User: A lone tryptophan lies among the strands of the site on my target, an SseB protein N-terminal domain-containing protein from Streptomyces.

The target sequence is: MSLADEVAAAHAGEPNPAALVGEFRRTPVLMPLVNDSLMSAELSGIRWLYAFSDEQELARFAMSRGAARDAELPYARAVGARLLDVVIPAIEGPAGVVLDAGSAQGMVFPPVSGIVPDSVAIDLTEPGPTASGPGAPVSGGAA

The starting minibinder is: QNYLKNFPLRKLSLREAYERLVAAGQYPEAEAEEEEDESDNSPVARLIRIAKRLAKAPATGVKV

This is the structural model for those sequences.
């Protein structure tokens, strides 16, 4: 099963989170640049890196945001595992990935256990009284 | 500090990408947000809404 298949299943209401993350980790993705740095946005206290499954998805995103049709867009390429294991931990504060933003098949990978390394997972490293991830069984009540 | 030096860098020609979409009958989304279903509060629907909001969010380069 491919990343596209797992994303489509999630959109149909049948997500398989472990398979979705596993496919993302082994899939090359494209990361557009802003001022020679990886494109990101902040939403709800999380820094989201933009990743695209191919050039057509990146192009659709850029055009939807008003990019000129004759523009050339610089981007970096890496497998999703490098984003999750290397880039995300290097960012100050909580960070995740948005895949194919602007597409009907868009998806996010939030900074929680099972997705990002435990050292930067907000459900493990920020022990505030409400540090609960959706669907995570970890209570975090232990000292 | 410049983590991008360790990543393959490429350029995307939007003119060529647009021509490929037209040839394939897959035009850029004129209605990229044709249906926002805010009544669905399932966990996966919430993640999908985050992705949709990020499509419009102001973007900046991230420091590593």
């Amino acid at each position: 099963m491919s990343l596209a298949d797992e994303v489509a299943a999630a959109h149909a209401g049948e997500p398989n989170p472990a398979a979705l993350v596993g496919e993302f980790r082994r899939t090359p993705v494209l990361m557009p640049l802003v001022n020679d740095s990886l494109m990101s946005a902040e939403l709800s206290g999380i820094r989201w890196l933009y990743a695209f499954s191919d050039e057509q998805e990146l192009a659709r995103f850029a055009m939807s945001r008003g990019a000129a049709r004759d523009a050339e867009l610089p981007y970096a390429r890496a497998v999703g595992a490098r984003l999750l294991d290397v880039v995300i931990p290097a960012i100050e504060g909580p960070a995740g990935v948005v895949l194919d933003a602007g597409s009907a098949q868009g998806m996010v990978f939030p900074p929680v256990s099972g997705i990002v390394p435990d050292s930067v997972a907000i459900d493990l490293t920020e022990p505030g009284p409400t540090a609960s991830g959706p669907g995570a069984p970890v209570s975090g009540g232990a000292a | 500090q410049n983590y991008l030096k360790n990543f393959p860098l490429r350029k995307l020609s939007l003119r060529e990408a647009y021509e490929r979409l037209v040839a394939a009958g897959q035009y850029p989304e004129a209605e990229a947000e044709e249906e926002e279903d805010e009544s669905d509060n399932s966990p996966v629907a919430r993640l999908i809404r985050i992705a949709k909001r990020l499509a419009k969010a102001p973007a900046t380069g991230v420091k590593v």

How do they fit together?

Advisor: That tryptophan, target Trp48, meets Ile50 and Leu54 of the binder's second helix. Binder Leu12 and Leu14 rest around target Ala59 and Leu73, while the binder's strands pair with the target backbone near Tyr75 and Ser40. These complexes are computer models, and every binding outcome is predicted from them, not measured.

User: How would you describe the impact of swapping binder phenylalanine 7 to glutamate?

Advisor: Negligible, the prediction says. The ring in this loop lies against target Met31, Ala76, Ala78, Arg82 and Val87. Glutamate trades that packing for a salt bridge to Arg82, which may compensate. The starting sequence remains the working design, the base for each round.

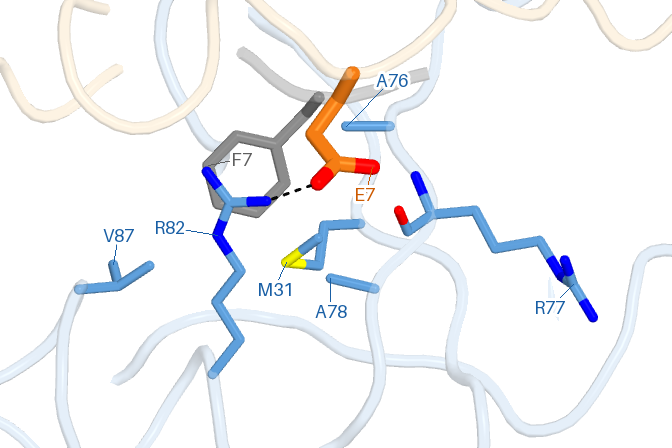
Phenylalanine 7 to glutamate, with the old side chain gray, the new one orange, and target residues including Met31, Arg82 and Val87 blue. In every panel, a dashed line is a polar contact in that particular model; the discussion ignores those that don't recur across predictions.

User: Choose one label for leucine 4 to tyrosine: beneficial, detrimental, or neutral.

Advisor: Neutral, as modelled. This loop leucine touches target Leu33 and Leu38. Tyrosine keeps Leu38, exchanges Leu33 for Ser37 and hydrogen bonds to the Asp36 backbone, apparently an even trade. Leucine stays.

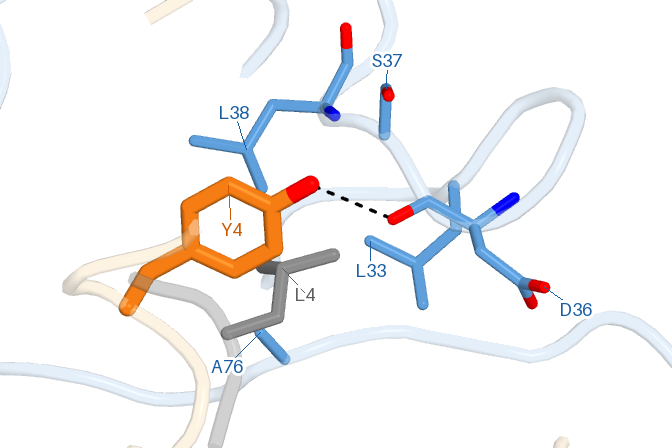
Leucine 4 to tyrosine, beside target Leu33, Asp36, Ser37 and Leu38.

User: True or false: asparagine 6 to glutamine weakens binding.

Advisor: False, it is predicted to strengthen it. At this loop position, asparagine hydrogen bonds to target Arg82 through its backbone, whereas glutamine uses its side chain. The extra reach may explain the gain, though binder Phe7 loses target Met31 and Ala76. Gln6 enters the working design.

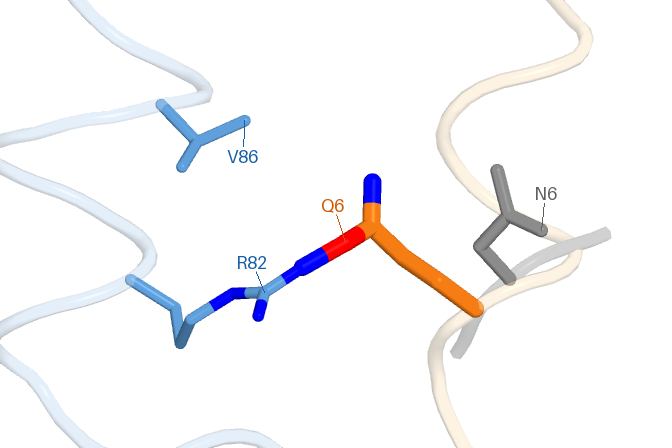
Asparagine 6 to glutamine, with target Arg82 and Val86.

User: After tyrosine 27 to phenylalanine, proline 43 to histidine, arginine 46 to tryptophan and leucine 54 to phenylalanine, does it bind more or less avidly?

Advisor: Far less avidly, by prediction. Beforehand, binder Leu54 nestles among target Leu43, Trp48 and Val98. In the same helix, Pro43 meets target Ala143 and Arg46 grazes target Ala142, while the binder's loop residue Tyr27 has no lasting partner. Afterwards the binder cannot be placed reliably. Crowding at position 54 is plausible, but no swap can be singled out, and all are dropped.

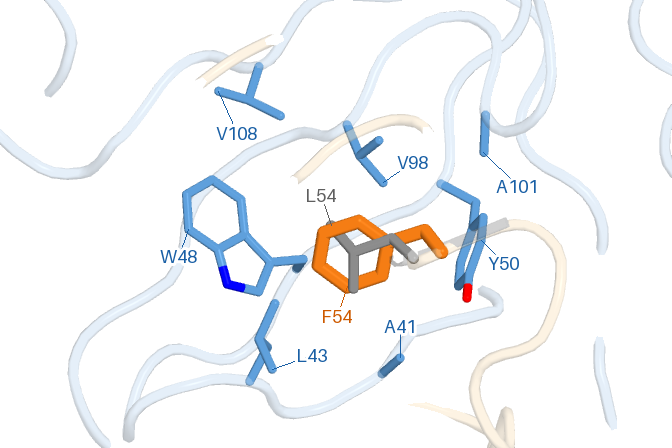
Leucine 54 to phenylalanine, among target Leu43, Trp48, Tyr50 and Val98.

User: What is the impact of proline 43 to glutamine?

Advisor: Most likely negligible, going by the model. This helix position gives up Ala143 at the target's very end and only brushes target Gly135 and Ala136. Neither arrangement seems to contribute much, and proline stays.

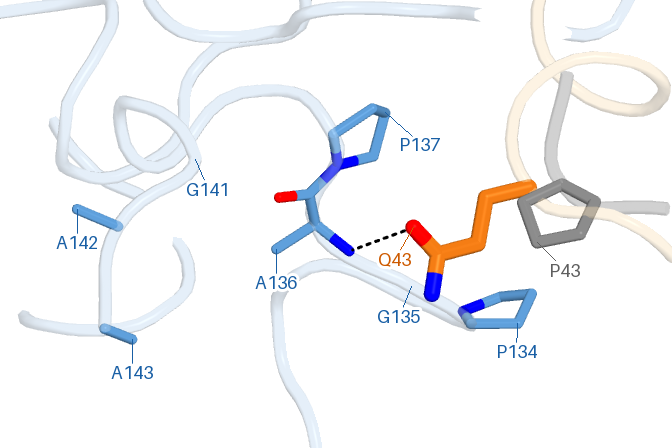
Proline 43 to glutamine, near target Gly135, Ala136 and Ala143.

User: Is leucine 4 to lysine beneficial, detrimental, or neutral?

Advisor: Detrimental, in the prediction. Lysine loses the packing against target Leu38 and scarcely reaches Asp36, and binder Gln6 loses its bond to target Arg82. Since tyrosine keeps Leu38 and is tolerated, covering that nonpolar side chain seems to matter. The swap is dropped.

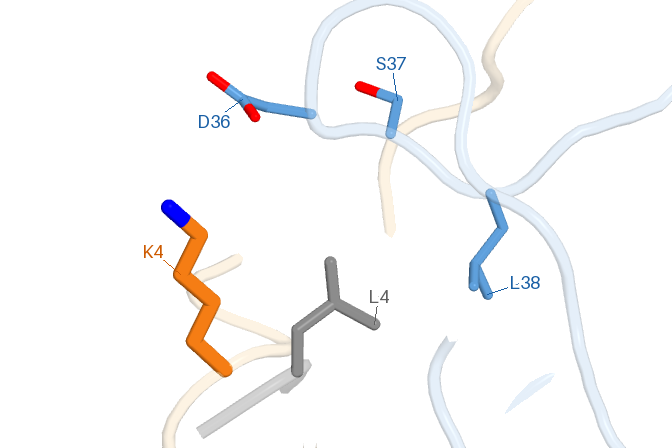
Leucine 4 to lysine, beside target Asp36, Ser37 and Leu38.

User: True or false: combining phenylalanine 7 to tyrosine, leucine 12 to tyrosine, valine 44 to phenylalanine and leucine 54 to valine makes a weaker binder.

Advisor: True, it is expected to be much weaker. In the working design, Phe7 meets target Ala78, Arg82 and Val87, Leu12 sits among target Glu55, Leu58, Ala59, Leu73 and Tyr75, Val44 touches target Ala10 and Pro15, and Leu54 adjoins target Trp48. The variant has no trustworthy bound arrangement. Resizing so many packed side chains may spoil the fit, but the blame cannot be divided. None is kept.

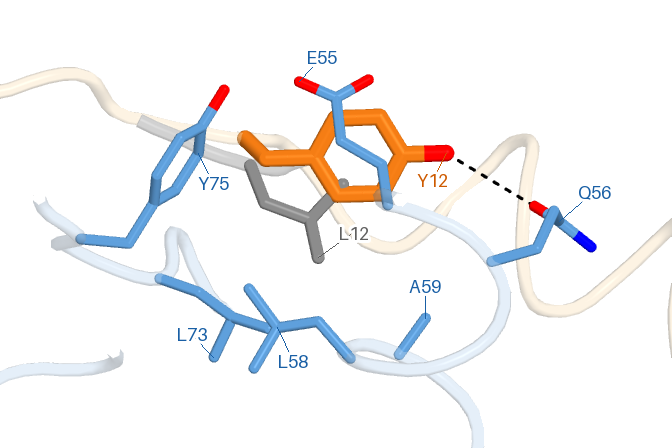
Leucine 12 to tyrosine, among target Glu55, Leu58, Ala59, Leu73 and Tyr75.

User: After lysine 11 to glycine, is binding more or less avid?

Advisor: Less avid, the model suggests. Both residues merely skim target Glu55 and the stretch from Glu72 to Tyr75, so direct contacts explain little. Glycine may loosen the binder's first strand, and nearby binder Leu14 does lose its packing against target Ala71. Lysine stays.

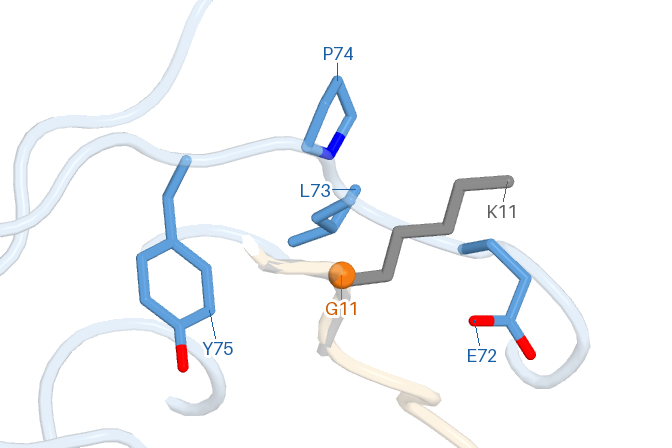
Lysine 11 to glycine, alongside target Glu72, Leu73, Pro74 and Tyr75.

User: How would you describe the impact of valine 64 to tyrosine?

Advisor: Strongly negative, as computed. The binder's terminal valine rests on target Ala90. Tyrosine makes only glancing contact with Ala90 and Glu92, and binder Val62 loses target Arg47. The large ring probably cannot settle where valine does, so valine remains.

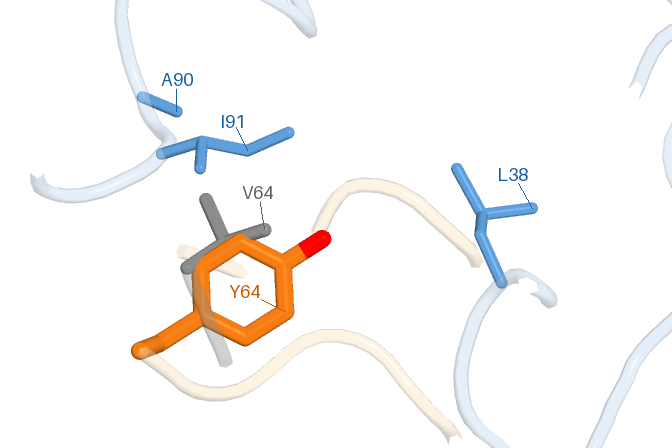
Valine 64 to tyrosine, near target Leu38, Ala90 and Ile91.

User: Which label suits phenylalanine 7 to methionine: beneficial, detrimental, or neutral?

Advisor: Beneficial, by prediction. Methionine lies against target Ala76 instead of Ala78, Arg82 and Val87. Binder Tyr3 gains target Val86 and Ala90, and binder Arg20 forms a salt bridge with target Glu55, although some packing elsewhere is lost. A flexible nonpolar chain may let the loop settle better. Met7 joins the working design.

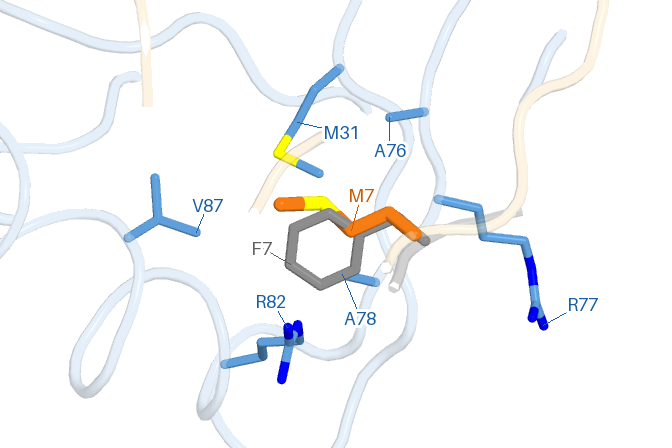
Phenylalanine 7 to methionine, with target Ala76, Ala78, Arg82 and Val87.

User: True or false: lysine 11 to arginine weakens binding.

Advisor: False; predicted binding barely shifts. Arginine is also long and positive, and it makes the same faint contacts, including target Glu55 and Glu72. Lysine is retained.

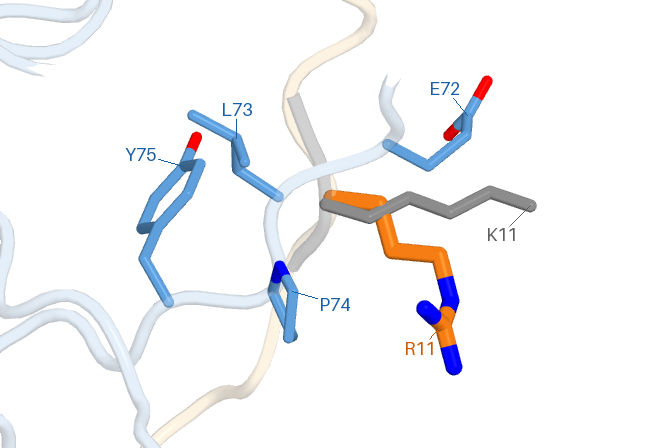
Lysine 11 to arginine, alongside target Glu72 through Tyr75.

User: After threonine 60 to valine, does it bind more or less avidly?

Advisor: Apparently neither; modelled binding looks unchanged. Valine lacks the hydroxyl that bonds to target Arg47, but the backbone bonds to target Ser40 survive. They seem to be what counts at this spot in the binder's second strand. The swap is not adopted in this round.

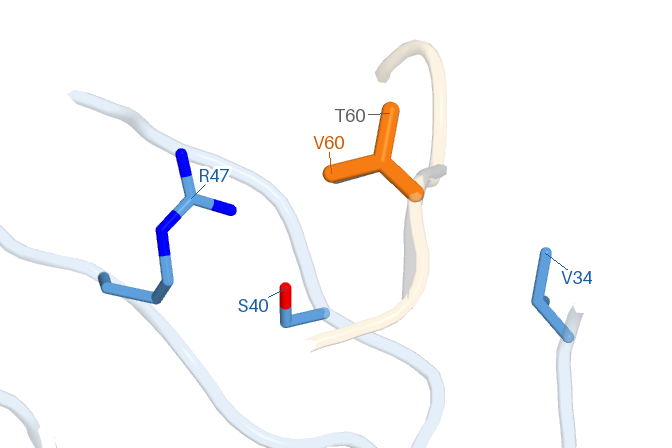
Threonine 60 to valine, with target Val34, Ser40 and Arg47.

User: What impact does lysine 11 to tryptophan have?

Advisor: A negative one, the model indicates. The ring turns light contact into packing against target Glu72 and Pro74, yet binder Arg20 loses its salt bridge to target Glu55. Taken with glycine and arginine, this suggests that a long positive side chain suits these acidic surroundings. Lysine stays.

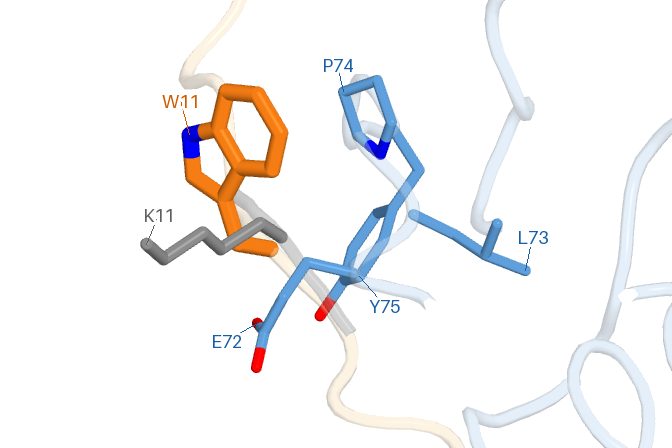
Lysine 11 to tryptophan, beside target Glu72 and Pro74.

User: Choose a label for glutamine 26 to threonine: beneficial, detrimental, or neutral.

Advisor: Neutral, as predicted. Either loop residue only grazes target Arg60, so little is at stake locally. The working design is unchanged.

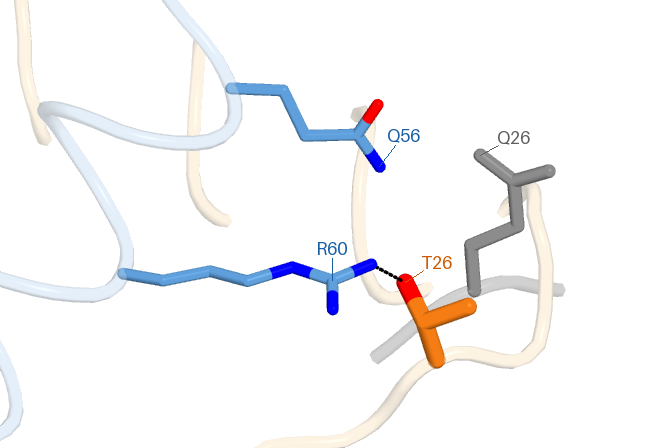
Glutamine 26 to threonine, near target Gln56 and Arg60.

User: True or false: valine 64 to isoleucine makes a weaker binder.

Advisor: True, computed binding weakens. In the current working design, valine sits against target Leu38, Val87 and Ile91. Isoleucine shifts to Ala90 and Ile91, while binder Val62 loses its packing against target Ser40 and binder Thr60 its bond to target Arg47. As with tyrosine, added bulk seems to displace this end of the binder. Valine stays.

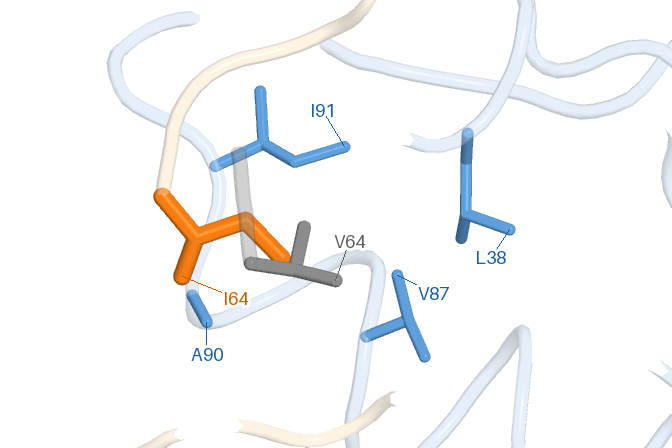
Valine 64 to isoleucine, among target Leu38, Val87, Ala90 and Ile91.

User: After glutamine 6 to aspartate, leucine 14 to alanine, isoleucine 48 to asparagine and alanine 59 to arginine, is binding more or less avid?

Advisor: Much less avid, according to the model. Binder Asp6 loses the hydrogen bond to target Arg82. In the first helix, Ala14 keeps target Arg69 and Ala71 but gives up Ala59, Ala62, Met63, Ala67 and Leu73. Binder Asn48 hardly reaches target His11, where isoleucine packs. Binder Arg59 adds contact with target Tyr50 and Phe61 but brings its positive charge near target Arg65. Any of these could hurt, and all are discarded.

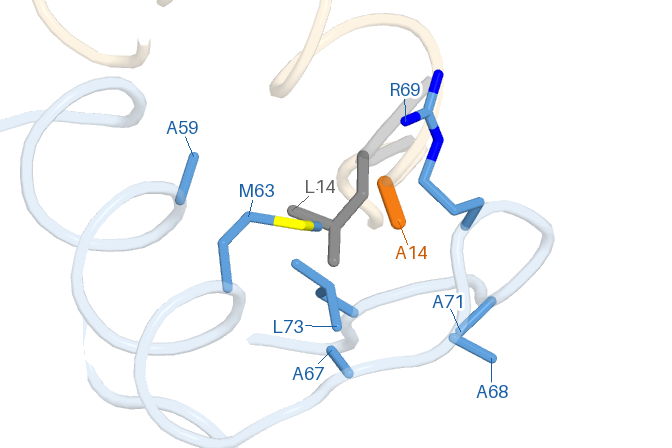
Leucine 14 to alanine, with target Ala59, Met63, Arg69, Ala71 and Leu73.

User: How would you describe the impact of valine 44 to isoleucine?

Advisor: Negligible, in the prediction. This second-helix position keeps target Ala10 and Pro15 and adds Met107. There seems to be room for the extra carbon but little reward, so valine remains.

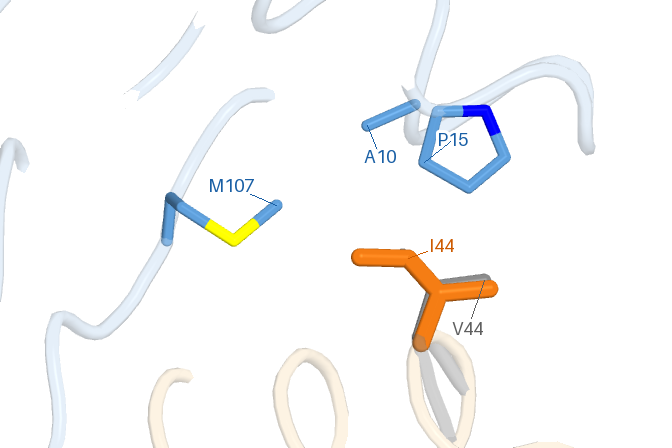
Valine 44 to isoleucine, beside target Ala10, Pro15 and Met107.

User: Is arginine 10 to glycine beneficial, detrimental, or neutral?

Advisor: Neutral, as computed. Glycine preserves the strand's backbone bond to target Tyr75. It loses the packing against that residue but also removes a positive charge near target Arg77, and the effects may cancel. Arginine stays.

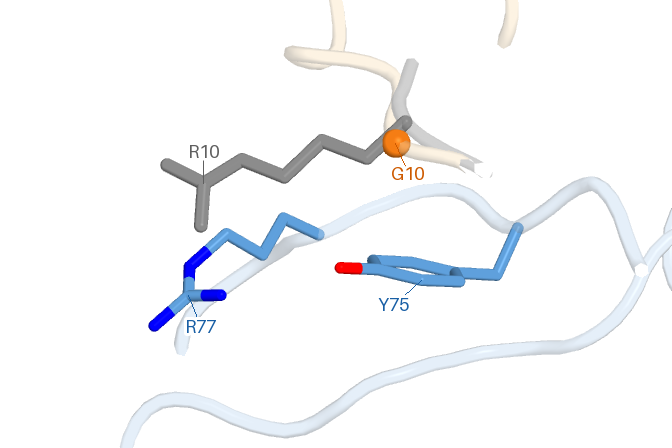
Arginine 10 to glycine, with target Tyr75 and Arg77.

User: True or false: leucine 21 to methionine, glutamine 26 to threonine, glutamate 29 to proline and threonine 60 to valine together weaken binding.

Advisor: False, the binder is predicted to become stronger. In its first helix, Met21 keeps target Gln56 and exchanges Arg60 for Met63. In the following loop, Thr26 bonds through its backbone to target Arg60, and Pro29 leans on that arginine where glutamate has no steady partner. Binder Tyr27 also gains target Met63. Binder Val60 keeps the bonds to target Ser40 and loses Arg47. The swaps at 26 and 60 are each neutral alone, which points to Met21, Pro29 or the combination without separating them. All four are kept.

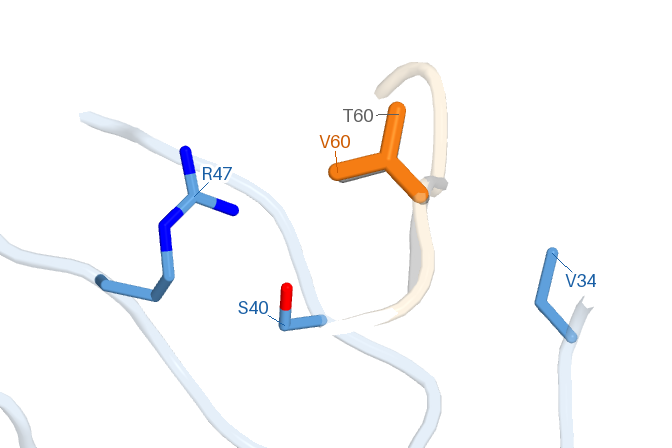
Threonine 60 to valine, beside target Val34, Ser40 and Arg47.

User: Which design is best overall?

Advisor: This working design, which is predicted to bind far better than the start. It carries Gln6, Met7, Met21, Thr26, Pro29 and Val60.

Its sequence is: QNYLKQMPLRKLSLREAYERMVAAGTYPPAEAEEEEDESDNSPVARLIRIAKRLAKAPAVGVKV

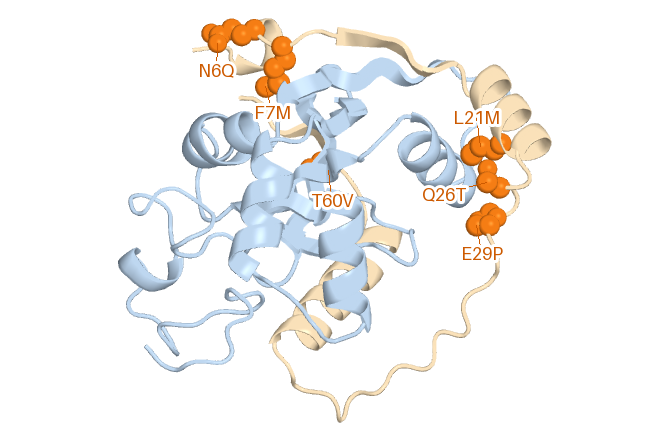
The whole final complex, with the target pale blue, the binder pale orange and side chains that differ from the start as orange spheres.

User: What does this target want from a binder?

Advisor: The predictions favor backbone pairing with target Leu38, Ser40, Leu73 and Tyr75, supported by closely fitted nonpolar side chains. Binder Leu12 and Leu14 cover the area around target Ala59, and binder Ile50 and Leu54 cover target Trp48. The case for those leucines rests on their contacts and on grouped swaps only.

On the binder, they also favor a side chain at 4 that covers target Leu38, glutamine at 6 to reach target Arg82, flexible methionine at 7, lysine or arginine at 11 and compact valine at 64. Met21, Thr26 and Pro29 are favored as part of a group, around target Arg60 and Met63. Binder positions 10, 43, 44 and 60 tolerate the single swaps tried.

They argue against lysine at 4, glycine or tryptophan at 11, extra bulk at 64, and changing several well-packed nonpolar residues at once.